Tuning a minibinder for Brassica BnaC04g27180D

The target is the Brassica protein BnaC04g27180D, possibly a single domain of it: MIRCVFCGERNETREHSFFACPYSYTIWDRVASRFIGRRINPDWSDMLRLVCGGAYSLMDQILIRLLFQVVVYHVWRERNLRRHQQGIKGKDQLVCMVSKAVKNRISSLGYKDHHRLEGLMRRWFEVFG

The starting binder is: MKTKKEKVLDKAAKELIKEYRKDFGDSMSEEELKEFIKFKLKIKFTIILDVMPEEDDDDEEKNEKLIESVIKRHL

Backbone model:
């Protein structure tokens, strides 16, 4: 059994890492709660329904999914770095990295002349800007 | 013959799997990593299909089946 590198809880599982862990929950809540309009339920099954569903506008749903991918990637990368005693990023730093990565991914989604890409960056700044 | 959508998804799958195995291969069991990659591919493919031009015969069920088939092909 391996303890969580962020908070020390026993039995680090996928469900703990995303997003019962205080470290990952705080990051996810800070970036996603503005789109969802309430505090985020850390339950993995509820999170999957929210991310994979269609309860939001097309634009907001794309941003929620993109944000989820970026958070999961960077949290898991920081976890790996810390297991090799190389990770040093606090919650505030990771939130900044996530925000920057989402902007970069919006810019690089890369499908020529897709009308659905219009306004994604504007919408992101409406929420986060 | 693969469709445009299928070609785009296949390329994205190869890139994501390579990146994740490089970045996370030492920190997870193979089974955990496969489940993690499978989940991430589902979300990435959903985004890709959401932003691609709509075609007359598109529907949610066809897109889900395409996503599942591409994931199965690569994992």
């Amino acid at each position: 059994m391996i303890r969580c590198v962020f908070c020390g809880e026993r039995n680090e599982t996928r469900e703990h890492s995303f997003f019962a862990c205080p470290y990952s929950y705080t990051i996810w809540d800070r970036v996603a709660s503005r789109f969802i309009g309430r505090r985020i339920n850390p339950d993995w099954s509820d999170m999957l329904r929210l991310v994979c569903g269609g309860a939001y506008s097309l634009m907001d749903q794309i941003l929620i999914r993109l944000l989820f991918q970026v958070v999961v990637y960077h949290v898991w990368r920081e976890r790996n770095l810390r297991r090799h005693q190389q990770g040093i990023k606090g919650k505030d730093q990771l939130v900044c990295m996530v925000s920057k990565a989402v902007k970069n991914r919006i810019s690089s989604l890369g499908y020529k002349d897709h009308h659905r890409l219009e306004g994604l960056m504007r919408r992101w700044f409406e929420v986060f800007g | 013959m693969k469709t445009k959508k299928e070609k785009v998804l296949d390329k994205a799958a190869k890139e994501l799997i390579k990146e994740y195995r490089k970045d996370f291969g030492d920190s997870m069991s193979e089974e955990e990593l496969k489940e993690f990659i499978k989940f991430k591919l589902k979300i990435k493919f959903t985004i890709i299909l959401d932003v691609m031009p709509e075609e007359d015969d598109d529907d949610e069920e066809k897109n889900e089946k395409l996503i599942e088939s591409v994931i199965k092909r690569h994992l």

All structures and outcomes here are computed from predicted interfaces, not measured.

The first candidate, D23N/F24V, removes a charge and an aromatic ring from the binder's first helix. The parent, at this point the starting design, cannot be placed reliably on the target, so its contacts are unknown. Next to the parent, the variant is predicted to bind worse. Its placement is also uncertain, leaving no structural explanation, and it is dropped.

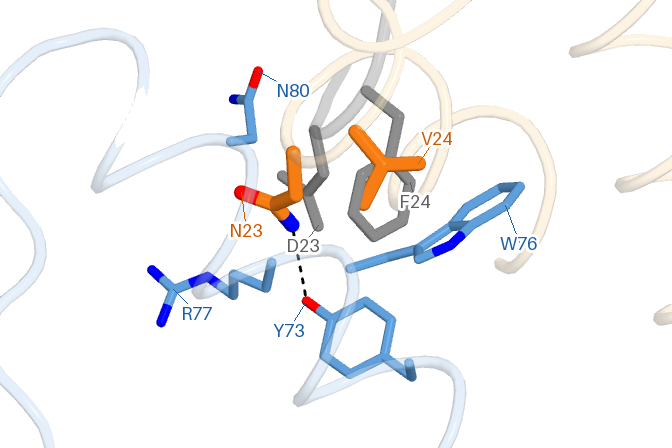
D23N/F24V near target Tyr73, Trp76, Arg77 and Asn80, with old side chains gray, new ones orange and target residues blue. These views use one predicted model apiece and draw its polar contacts as dashes; the discussion ignores those that don't recur across predictions.

E19S/F36Y shortens binder Glu19 in the first helix and adds a hydroxyl to Phe36 in the second, neither with known partners. As far as predicted binding goes, the pair is detrimental. No dependable complex emerges to show why, and the parent stays.

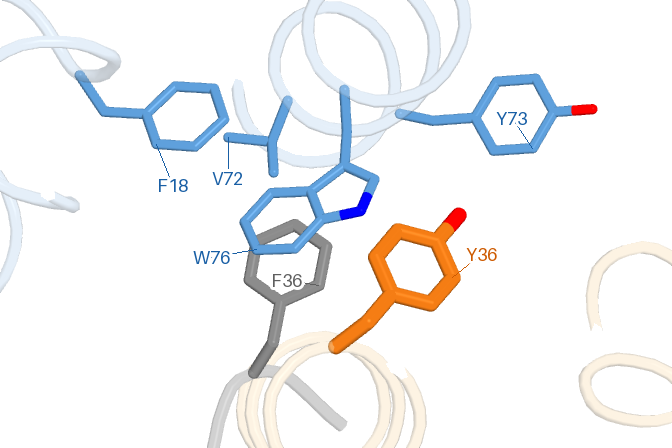
F36Y with target Phe18, Val72, Tyr73 and Trp76.

F39L/L49V trims two hydrophobic side chains in the binder's second helix, again without known contacts. Predicted affinity is about level. Binder Leu39 grazes target Leu48, while binder Val49 finds no lasting partner. So little contact may explain the indifference, and the changes are not kept.

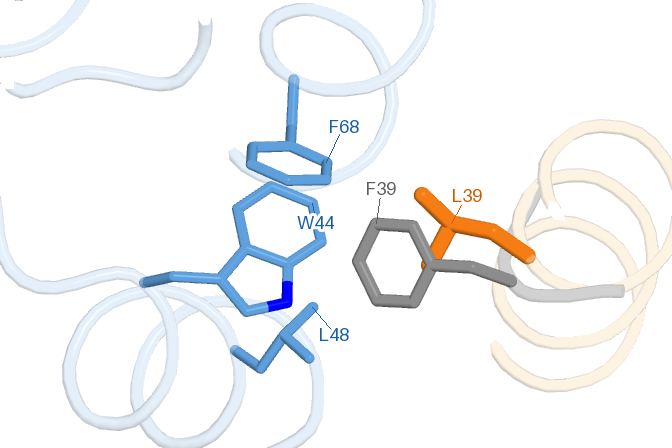
F39L with target Trp44, Leu48 and Phe68.

Y20R/I48E puts charges in place of binder Tyr20 and Ile48, whose surroundings are unresolved. Modelled binding deteriorates. Lost hydrophobic surface is a possible cause, but there is no trustworthy structure to check, and the parent stands.

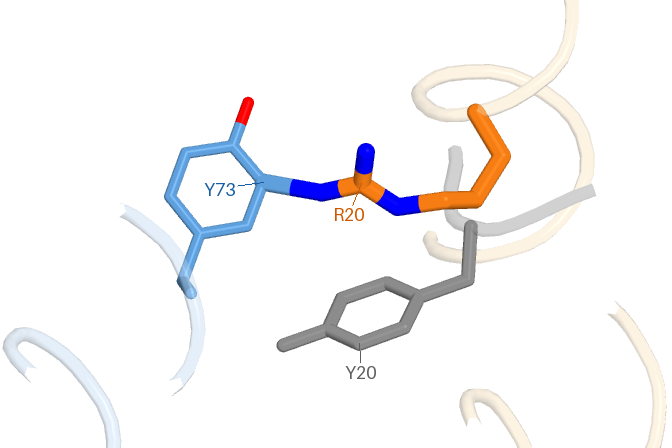
Y20R with target Tyr73.

F39L/I43Q repeats the leucine change and makes binder Ile43, also without assigned contacts, polar. With these changes the complex is predicted to weaken, and they are dropped. The docking is uncertain, but since F39L was tolerated alongside L49V, suspicion falls on the loss of isoleucine.

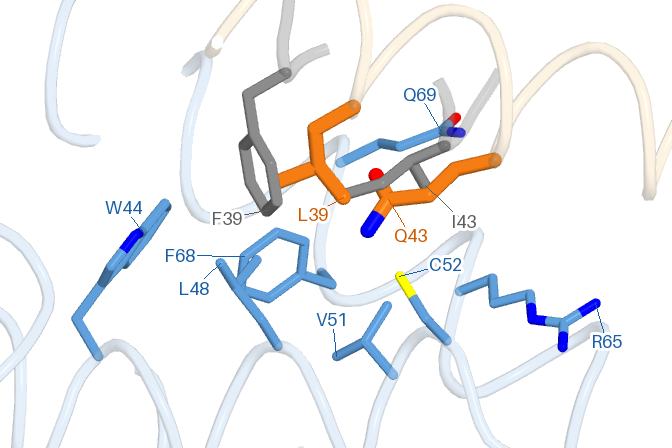
F39L/I43Q with target residues including Leu48, Val51, Arg65 and Phe68.

F24I/K40E/I47Q removes a ring, reverses a charge and makes a hydrophobic residue polar, all at binder sites with undefined partners. The computed binding outlook is negative. Without a reliable complex the effects cannot be separated, and the starting design remains the parent.

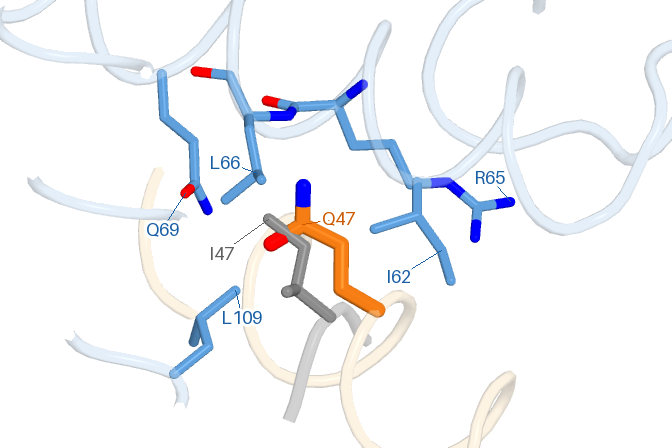
I47Q with target Ile62, Arg65, Leu66, Gln69 and Leu109.

K40T/K44D replaces two lysines, a turn apart on the binder's second helix and with no established contacts. Compared with the parent, this variant is predicted to bind far better. It docks in a defined way: binder Thr40 rests against target Gln69 and makes a backbone hydrogen bond to it, while binder Asp44 touches the same glutamine and forms a salt bridge with target Arg105. A lysine facing that arginine would probably be repelled where aspartate is attracted, although neither change is tested alone. This candidate becomes the parent.

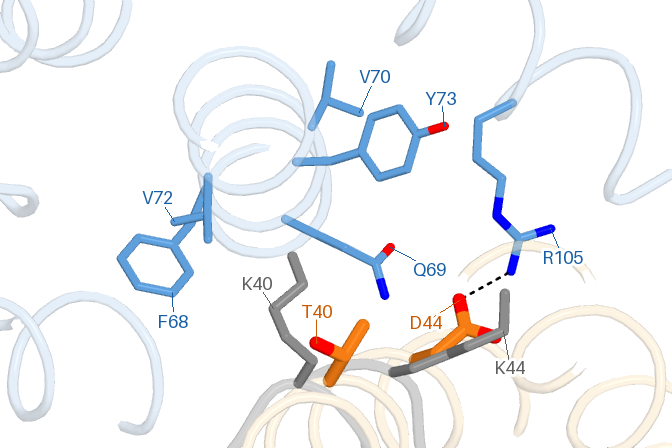
K40T/K44D with target residues including Gln69, Val72 and Arg105.

Y20V/D44Q/E54D alters three binder residues: Tyr20, which lies against target Tyr73; Asp44, paired with target Arg105; and Glu54, paired with target Arg116. For predicted binding, the set is highly detrimental. Binder Val20 still meets the tyrosine, but Gln44 only brushes its partners and Asp54 has none, while contacts with target His114 also vanish. The lost salt bridges are a likely cause, and the parent stays.

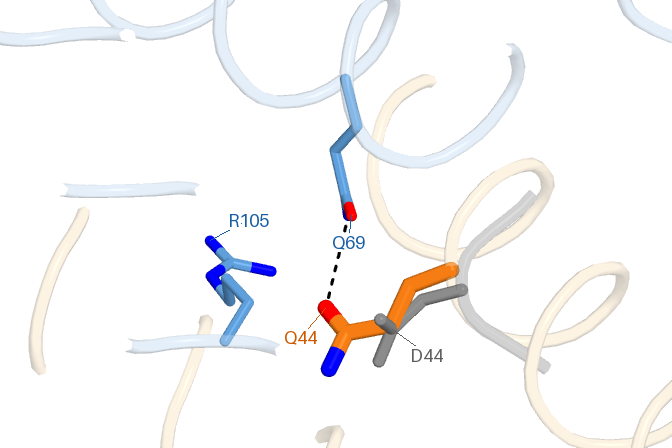
D44Q with target Gln69 and Arg105.

D44E/M52K lengthens the acid facing target Arg105 and replaces binder Met52, which leans on target Tyr111. Predicted affinity falls sharply, and the candidate is dropped. It no longer has a reliable docking position. Glutamate may be too long for the site, or lysine may be a poor substitute for a nonpolar contact with the ring.

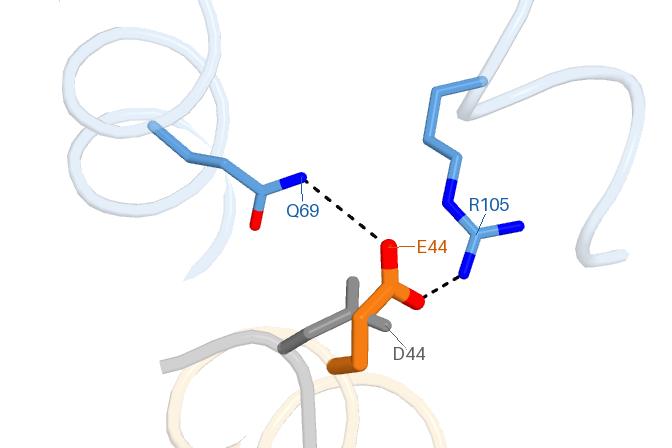
D44E with target Gln69 and Arg105.

D23S/D44N neutralizes binder Asp23, hydrogen bonded to target Tyr73, and binder Asp44, which touches target Gln69 and Arg105. Modelled binding deteriorates greatly. Binder Ser23 keeps the tyrosine bond and adds a backbone hydrogen bond to target Asn80. Binder Asn44 retains the glutamine contact but loses the salt bridge, and contacts with target Ile62, Arg65 and Arg116 lapse elsewhere. Because asparagine nearly matches aspartate in shape, the missing charge is the likelier cause. The parent is retained.

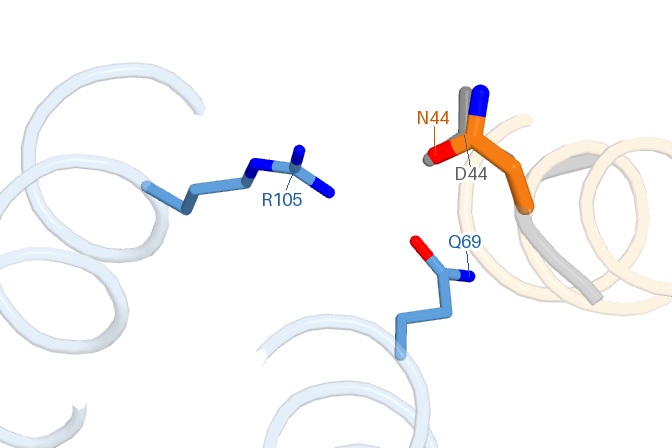
D44N with target Gln69 and Arg105.

E19Q/T46L changes binder Glu19, hydrogen bonded to target Tyr73, and binder Thr46, which touches target Arg65. Owing to the pair, the complex is expected to strengthen. Binder Gln19 only skims the tyrosine, but Leu46 reaches target Cys52 as well as Arg65. Binder Ile43 gains contact with target Val51, and binder Asp23 a salt bridge with target Arg77, though some contacts with target Leu109, His114 and Arg116 go. Fuller nonpolar packing plausibly outweighs the losses, and both changes are carried forward.

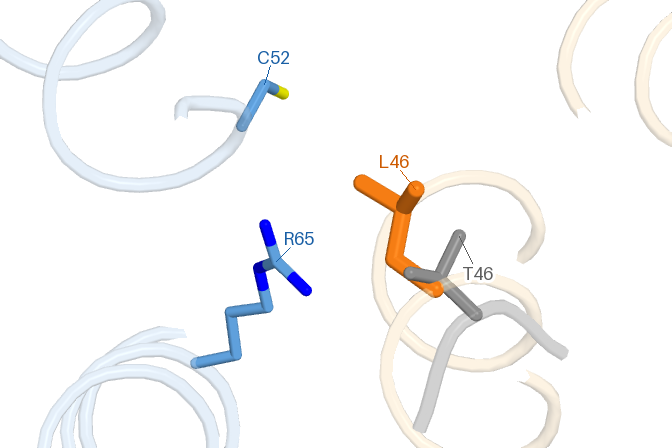
T46L with target Cys52 and Arg65.

F24Y/T40S adds a hydroxyl to binder Phe24, nestled among target Tyr73, Trp76 and Arg77, and takes a methyl from binder Thr40, beside target Gln69. Next to the parent, the variant is predicted to bind far worse. Binder Tyr24 hydrogen bonds to the backbone of target Tyr73 but leaves the arginine. Binder Ser40 keeps a backbone bond to the glutamine without packing against it, and binder Asp44 loses its hydrogen bond there. Either change could loosen the fit, and neither is kept.

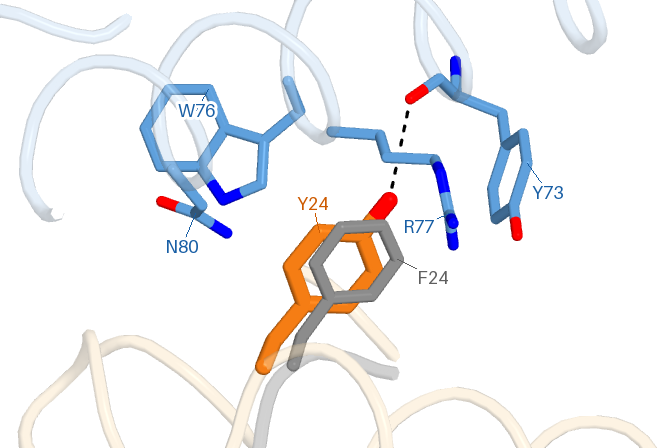
F24Y with target Tyr73, Trp76, Arg77 and Asn80.

D23V/D44H removes the binder acids that pair with target Arg77 and Arg105 and hydrogen bond to target Tyr73 and Gln69. As far as modelled binding goes, this is severely detrimental. Neither new residue holds a contact, the binder shifts, and packing against target Gln69, Trp76 and Arg77 is reduced. The acids probably help hold the helices in register, and the parent stays.

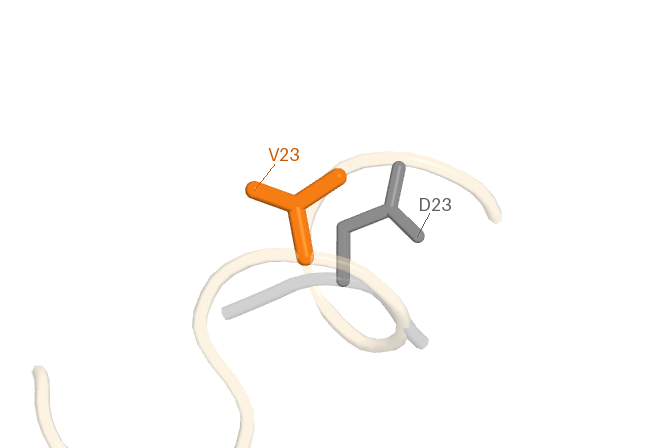
D23V, with the parent overlaid on the candidate's pose and no target residue near enough to draw.

K4W/M28F replaces binder Lys4, near the like charge of target Lys112, and binder Met28, a loop residue touching target Trp76. Computed affinity is far lower. Binder Trp4 finds no steady partner, while Phe28 meets target Trp76 and Asn80. Elsewhere the salt bridge to target Arg77 is lost, along with some packing on target Leu48 and Gln69. The added bulk may displace the helices, though local contacts do not explain the drop. The candidate is set aside.

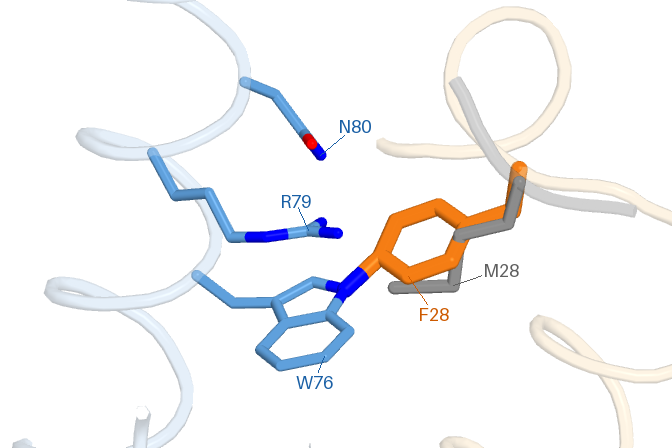
M28F with target Trp76, Arg79 and Asn80.

V8F/I43V/V51Y enlarges binder Val8 and Val51, both against target Tyr111, and shortens binder Ile43, which contacts target Val51, Arg65 and Phe68. Predicted binding deteriorates steeply. Binder Val43 keeps those partners, but Phe8 makes no stable contact and Tyr51 moves to target Leu109 and Leu117. Small side chains may suit the space around target Tyr111 better than rings do, and the parent stands.

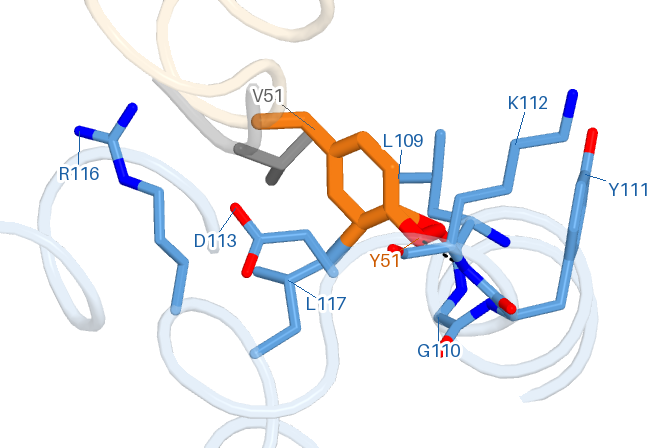
V51Y with target residues including Leu109, Tyr111, Arg116 and Leu117.

E35A/T40Q/P53K changes binder Glu35, which has no steady partner; Thr40, against target Gln69; and Pro53, which grazes target Lys112. With these changes the modelled complex strengthens. Binder Ala35 stays out of contact, while Gln40 hydrogen bonds with target Gln69, including its backbone, and extends to target Val72. Binder Lys53 and Val51 gain backbone hydrogen bonds to target Arg116, whose salt bridge with binder Glu54 is lost. Glutamine's neutral reach and a backbone freed from proline may both help. This candidate becomes the parent.

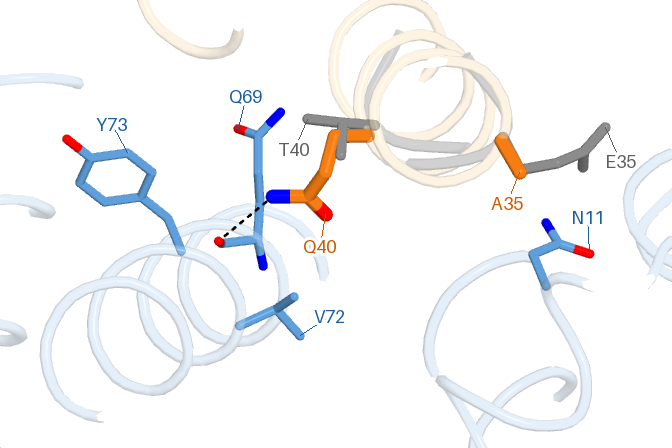
E35A/T40Q with target Asn11, Gln69, Val72 and Tyr73.

E32D/V51E shortens binder Glu32, which lacks a stable contact, and charges binder Val51, now packed against target Ile62 and Leu109 and backbone bonded to target Arg116. The complex is predicted to weaken greatly. Binder Asp32 just reaches target Trp76, Glu51 disengages, and some contacts with target Tyr73, Arg77 and Tyr111 fade. A carboxylate probably cannot settle into the valine's hydrophobic site, and the changes are discarded.

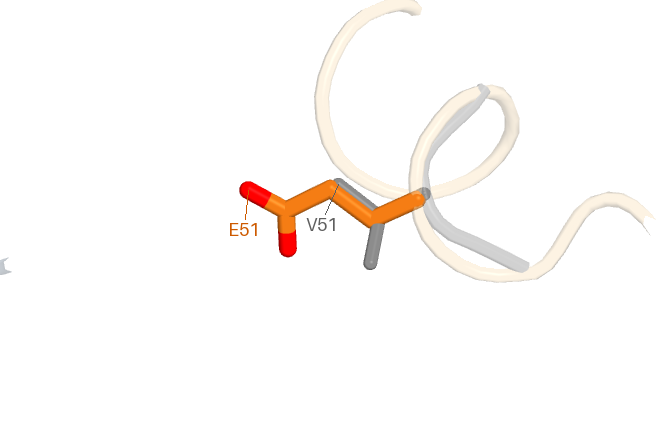
V51E, with the parent superimposed on the candidate's pose and no target residue within drawing range.

The best design overall carries E19Q/E35A/K40Q/K44D/T46L/P53K and is predicted to bind far better than the start, with a confidently modelled interface: MKTKKEKVLDKAAKELIKQYRKDFGDSMSEEELKAFIKFQLKIDFLIILDVMKEEDDDDEEKNEKLIESVIKRHL

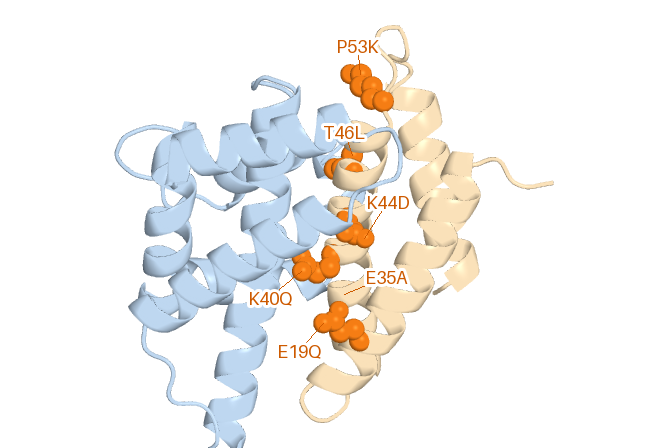
The final complex, with the target pale blue, the binder pale orange and side chains that differ from the start as orange spheres.

The predictions favor a binder whose second helix presents a nonpolar face: Phe36, Phe39, Ile43, Leu46 and Ile47 together cover target Trp44, Leu48, Val51, Cys52, Arg65, Leu66, Phe68, Val72 and Trp76. Within that face they favor a neutral glutamine at binder position 40, against target Gln69, and aspartate at 44, opposite target Arg105. On the first helix, binder Asp23 and Phe24 supply an acid and a plain ring for target Tyr73, Trp76 and Arg77. Compact or flexible hydrophobic residues suit binder positions 8, 51 and 52, near target Ile62, Leu109 and Tyr111, with the neighboring backbone free to bond to target Arg116.

The predictions disfavor the lysine pair at binder positions 40 and 44, every tested replacement of Asp44, a charge or ring at 51, and added aromatic bulk at 4, 8 and 28. Because the changes come in groups, each preference at a single position remains an inference.